# Side-chain swaps in an antibody Fv directed at a bacterial ThiamineS protein

The starting design is an antibody Fv, with a heavy chain (HC) and a light chain (LC), modelled against a ThiamineS protein from Bacteria. All structures and binding effects here come from calculation rather than experiment.

Target: MKIEVKLFANFREFLPPESNGYSVFLDVETGTTIGRVLEILKIPESIPMLTLVNGIHRKFQDTMQAGDVLSLFPPVAGG

Starting design: VH: QVQLQETGGGLVQPGGSMKISCVTSGFTLSKYFMSWVRQSPGKGLEWVAEIFNKEFGLTTYYAPSVKGRFTVSRDDSQNMVYLQMNNLRAEDTGIYYCAQNVEDGGALEYWGQGTTVTVSS VL: DIVLTQTPLTLPVSPGQRATISCRASQSRGKYSSLLVNWYQQKPGQPPKLLVHANKNLASGVPARFSGSGSGTDFTLTIHPVEPEDFATYYCQQDTYLPYTFGGGTKLEIK

Numbering is sequential along each chain and follows no antibody scheme. Binder residues carry an HC or LC prefix.

HC F33, HC F52 and HC F56 gather around target F8 and F73, which lie on strands. HC D104 forms a salt bridge with target K6, while framework residues HC Y61 and HC K67 reach the target's C-terminal tail. The LC meets the helical stretch around target R12 and E13, along with the loop running to target Y22. Each mutant is built on, and compared with, the best design so far, called the incumbent.

## 1. HC T59Y

HC T59Y is predicted to weaken binding greatly. The threonine, in CDR-H2, only grazes target F73, P74 and P75, whereas the tyrosine lies against target L50 and F73. Elsewhere, HC F52 leaves target F8, HC E55 leaves target G55 and HC D104 leaves target Y22. The larger side chain may gain its contacts by displacing its neighbors. The starting design remains the incumbent.

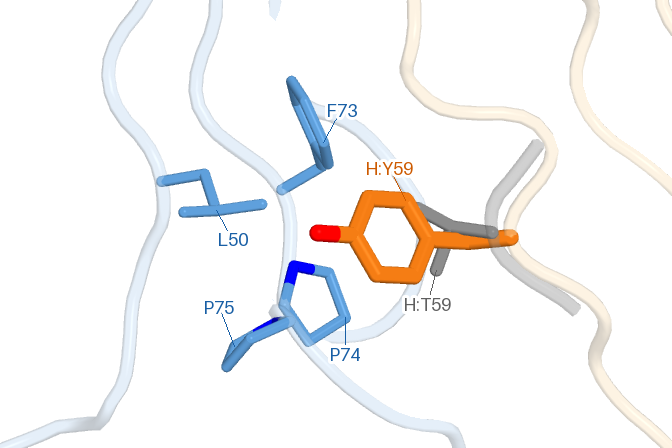
HC T59Y with target L50, F73, P74 and P75, showing the old side chain in gray, the new one in orange and target residues in blue. These views use one predicted model apiece and draw its polar contacts as dashes; a bond that most other predictions lack is treated as absent in the text.

## 2. HC F56Y and LC S34R

The mutant combining HC F56Y and LC S34R outperforms the starting design in silico. In CDR-H2, the tyrosine keeps the phenylalanine's contacts with target F8, L52, S71 and F73 and adds a hydrogen bond to S71. In CDR-L1, the serine is only loosely in touch with the target. The arginine reaches target E13 and P17 and hydrogen-bonds to the backbone of P16, P17 and S19, a natural role for a long donor beside exposed loop carbonyls.

The HC E55 contact with target G55 and the HC D104 contact with target Y22 are lost. Neither swap can be credited alone, and both are carried forward.

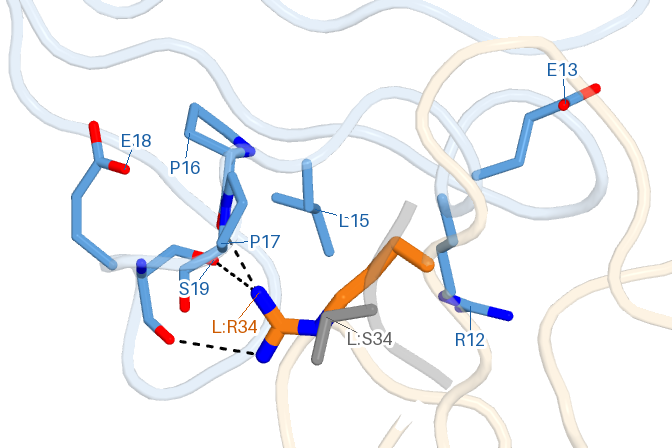
LC S34R with target R12, E13 and the stretch from L15 to S19.

## 3. LC N57L

LC N57L gives a predicted gain. In the incumbent, this CDR-L2 asparagine merely brushes target N20, while the leucine rests against it. LC L36 also gains contact with target R12 and L15, and HC D104 returns to target Y22, although the hydrogen bonds from LC R34 to target S19 and from LC D95 to target Y22 disappear. Closer packing along this loop may account for the gain, and the swap is kept.

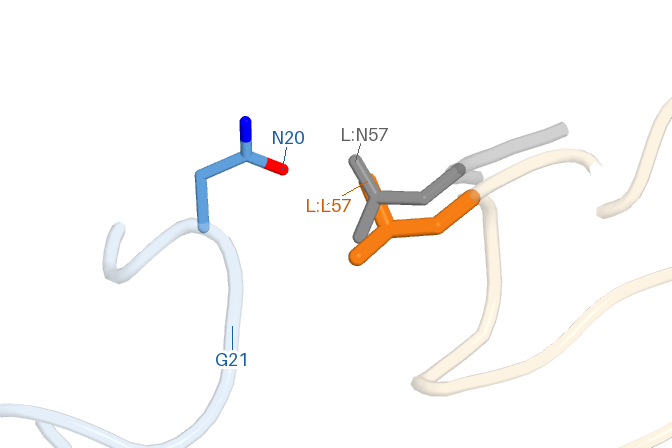
LC N57L with target N20 and G21.

## 4. LC Y32K

LC Y32K leaves predicted binding about the same. Tyrosine and lysine alike make only glancing contact with target E13 from CDR-L1, so the new positive charge forms no salt bridge with the glutamate. HC D104 loses contact with target F8 at no evident cost. The incumbent stands.

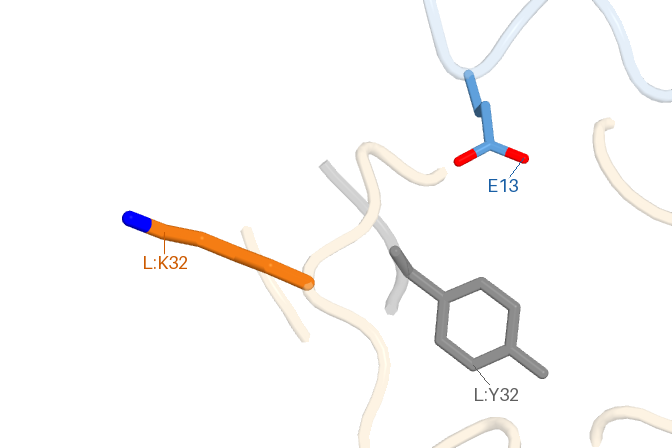
LC Y32K with target E13.

## 5. HC D104Y

With HC D104Y, predicted binding is much weaker. The CDR-H3 aspartate touches target K6, F8 and Y22, forms a salt bridge with K6 and makes a backbone hydrogen bond to R12. The tyrosine retains only nonpolar contact with target K6 and F8, and HC Y56 loses its hold on target S71. A new salt bridge between LC D95 and target R12 does not compensate. Losing the charge pair probably matters, with the ring's bulk perhaps adding to the cost. The swap is dropped.

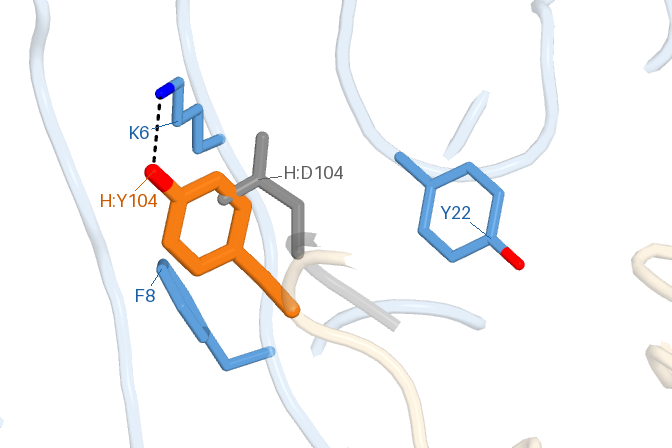
HC D104Y with target K6, F8 and Y22.

## 6. LC L36V

LC L36V underperforms in silico. The leucine, in CDR-L1, spans target R12, L15 and Y22, but the shorter valine reaches only R12. Nearby, LC R34 loses contact with target E13 and trades its hydrogen bond to the P17 backbone for one to S19. Valine appears too small to fill this space, so the leucine stays.

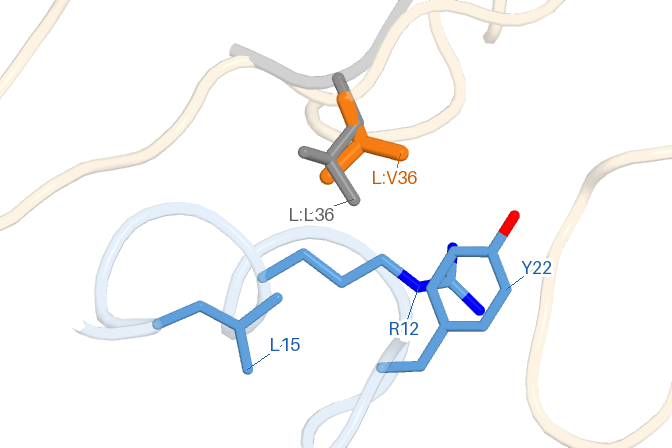
LC L36V with target R12, L15 and Y22.

## 7. HC A107H and LC K31E

Together, HC A107H and LC K31E produce a large predicted loss. The CDR-H3 alanine hardly meets target Y22, whereas the histidine lies against it and forms a hydrogen bond. The CDR-L1 lysine has no stable target contact, whereas the glutamate touches target F14 and forms a salt bridge with K42.

Both changes look favorable locally, but HC V102 leaves target Y22, LC R34 loses packing with target P17 and LC L36 leaves target L15. The new contacts may come at the expense of the existing fit, though the loss cannot be assigned to either swap. Neither is kept.

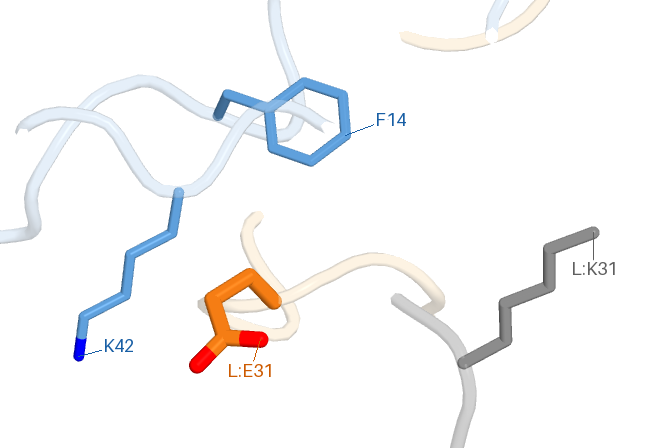
LC K31E with target F14 and K42, with the old binder superimposed on the new pose.

## 8. HC E103P

HC E103P is roughly neutral in silico. Both glutamate and proline sit at the fringe of target Y22, so this CDR-H3 side chain seems to contribute little. Around it, HC D104 and LC R34 give up hydrogen bonds, while LC D95 gains a salt bridge with target R12 and LC G30 a backbone hydrogen bond to target E13. These changes may offset one another. The incumbent is unchanged.

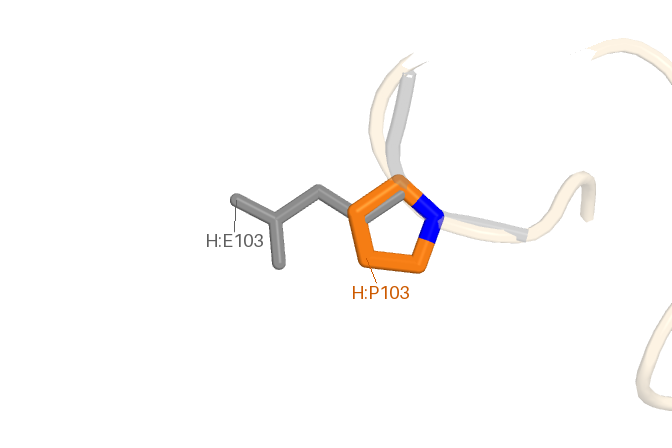
HC E103P, with no target residue near enough to be drawn.

## 9. HC T59L

HC T59L underperforms the incumbent by a wide margin in silico. The threonine now rests against target F73, and the leucine keeps that contact while adding target V76. The contacts alone do not explain the loss. Since tyrosine also fares poorly here, the position may have little room for larger side chains or may depend on the threonine hydroxyl. Threonine is retained.

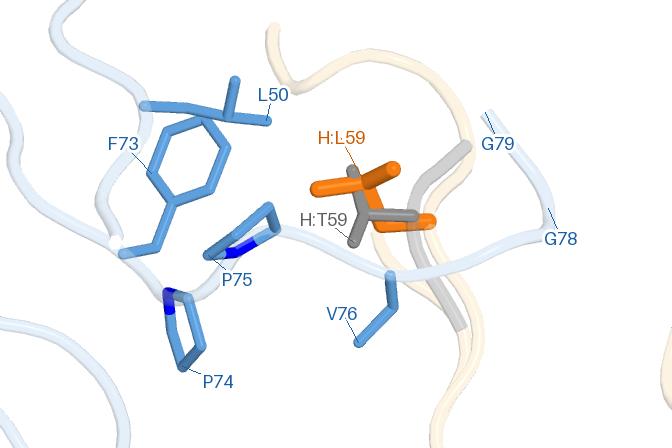
HC T59L with target L50, F73 to V76, G78 and G79.

## 10. HC F33D

HC F33D is predicted to weaken binding sharply. The CDR-H1 phenylalanine sits against target F8, which the aspartate scarcely reaches, and HC Y56 loses its hydrogen bond to target S71. The likely cause is that a small charged group replaces a ring beside a hydrophobic surface, where a carboxylate is costly to strip of water. The swap is discarded.

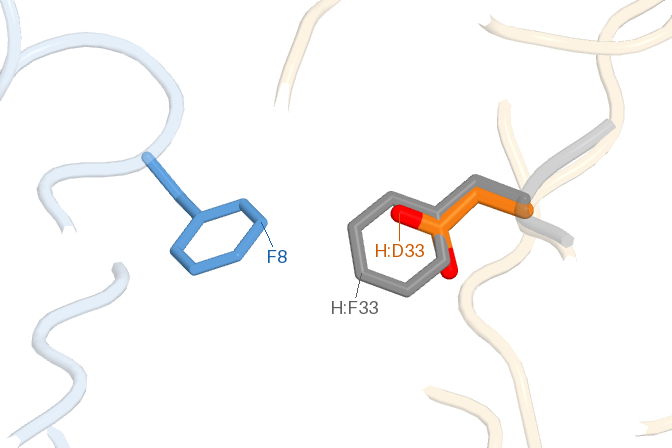
HC F33D with target F8.

## 11. HC D104S

Predicted binding is weaker with HC D104S. The serine touches only target F8, giving up the salt bridge to K6, the contact with Y22 and the backbone hydrogen bond to R12. LC R34 also loses hydrogen bonds to the target loop. Both a small and a large uncharged replacement now fall short, which suggests that the negative charge facing target K6 matters. The aspartate stays.

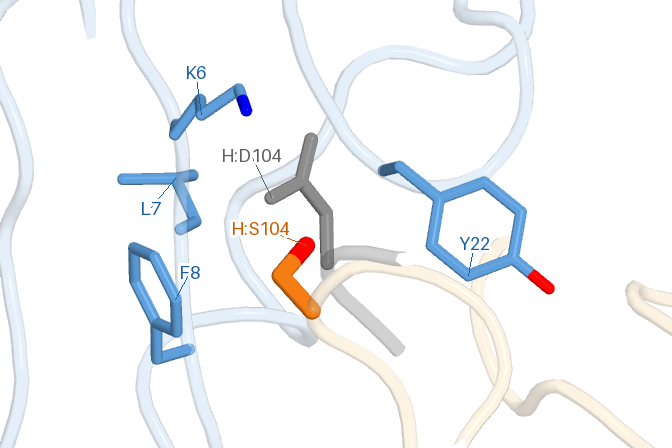
HC D104S with target K6, L7, F8 and Y22.

## 12. LC S33T

LC S33T makes no clear difference to predicted binding. The CDR-L1 serine skims target E13, and the threonine skims E13 and F14, while LC L36 loses contact with target L15. The extra methyl group seems to find little to engage at this edge of the interface, and it is not carried forward.

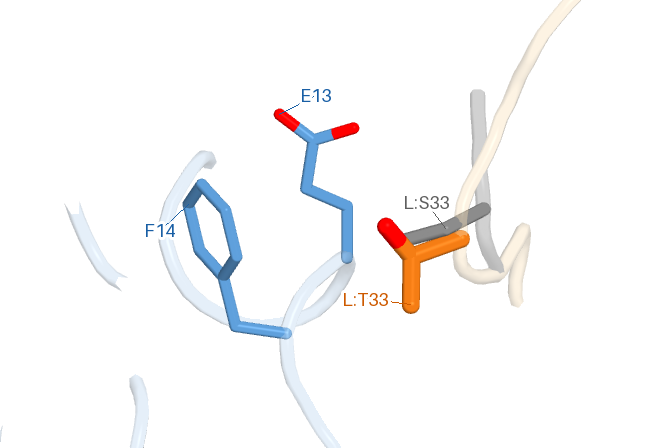
LC S33T with target E13 and F14.

## 13. LC L36F

LC L36F is predicted to strengthen binding. The phenylalanine keeps the leucine's contacts with target R12 and L15 and meets G21 in place of Y22. LC D95 gains a salt bridge with target R12, and LC R34 and HC K67 gain hydrogen bonds to the backbone of target L15 and A77, respectively. HC V102 and HC D104 leave target Y22, and the latter loses its backbone hydrogen bond to R12.

Valine, leucine and phenylalanine rank in order of size, suggesting a space that rewards fuller hydrophobic packing. The salt bridge is unlikely to be the whole explanation, since it also appears in mutants with predicted losses. This mutant becomes the incumbent.

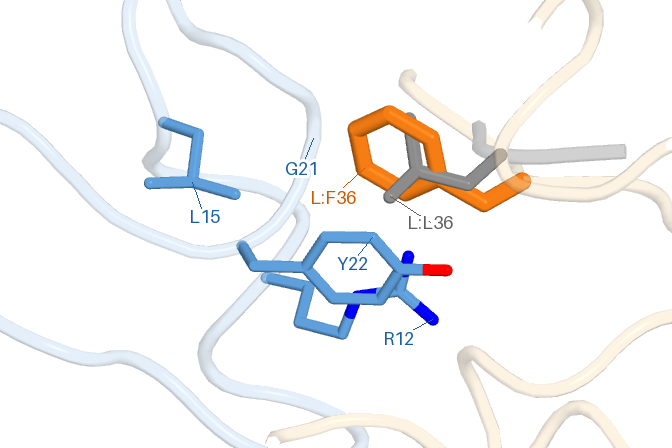
LC L36F with target R12, L15, G21 and Y22.

## 14. HC F52I

HC F52I results in a predicted loss. Both side chains contact target F73 from CDR-H2, but with isoleucine present, HC Y56 loses its contact with target F8 and its hydrogen bond to S71. A new contact between HC F33 and target F73 does not make up for this. The flat phenylalanine ring may help position the neighboring tyrosine, and it is retained.

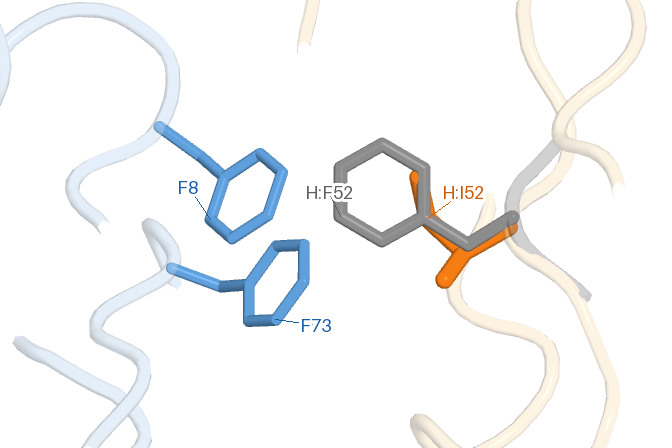
HC F52I with target F8 and F73.

## 15. HC Y56W

HC Y56W leads to far weaker predicted binding. The tyrosine contacts target F8, L52, S71 and F73 and hydrogen-bonds to S71. The tryptophan adds target K6 but loses both L52 and the hydrogen bond. Its wider ring system probably fits this patch less well and cannot put a polar group where the hydroxyl sits. The incumbent is kept.

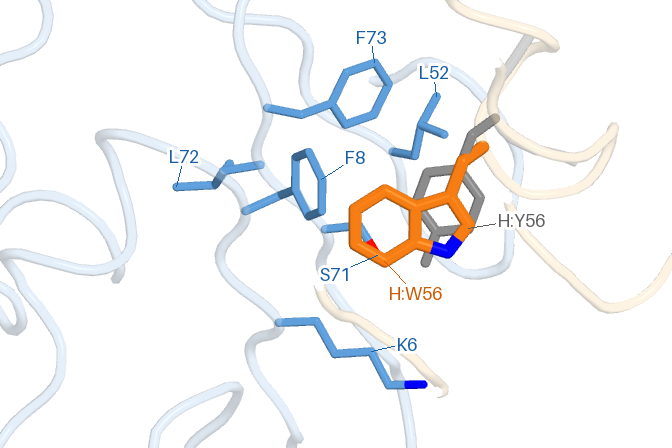
HC Y56W with target K6, F8, L52, S71, L72 and F73.

## The final design

The best design is mutant 13, which carries HC F56Y, LC S34R, LC N57L and LC L36F. It far outperforms the starting design in silico, and its interface is predicted with confidence. LC L57 is not among the final model's contacts, so its role there is uncertain.

Final design: VH: QVQLQETGGGLVQPGGSMKISCVTSGFTLSKYFMSWVRQSPGKGLEWVAEIFNKEYGLTTYYAPSVKGRFTVSRDDSQNMVYLQMNNLRAEDTGIYYCAQNVEDGGALEYWGQGTTVTVSS VL: DIVLTQTPLTLPVSPGQRATISCRASQSRGKYSRLFVNWYQQKPGQPPKLLVHANKLLASGVPARFSGSGSGTDFTLTIHPVEPEDFATYYCQQDTYLPYTFGGGTKLEIK

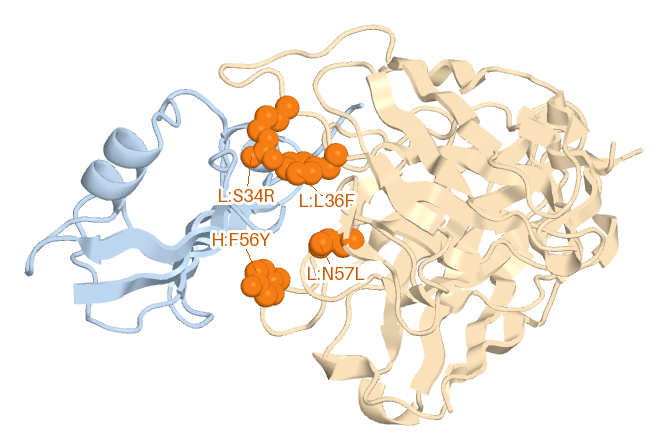
The final complex, with the target in pale blue, the binder in pale orange and side chains that differ from the start as orange spheres.

## What the target wants from a binder

The predictions favor aromatic side chains over the strand surface formed by target F8, L52 and F73: phenylalanine at HC 33 and HC 52, and tyrosine at HC 56, within reach of target S71. Beside them, they favor a compact threonine at HC 59 and an aspartate at HC 104 to pair with target K6.

Along the target's helix and following loop, they favor a large hydrophobic residue at LC 36, against target R12 and L15, and leucine over asparagine at LC 57. Arginine at LC 34 supplies hydrogen bonds to the loop backbone, although its predicted benefit is never separated from that of HC Y56. The swaps tried at LC 32, LC 33 and HC 103 matter little.

The predictions argue against aspartate at HC 33, isoleucine at HC 52, tryptophan at HC 56, larger residues at HC 59, removing the charge at HC 104, shrinking LC 36, and combining HC A107H with LC K31E. An added contact or salt bridge does not by itself bring a predicted gain, so each swap is best judged by how the whole interface responds.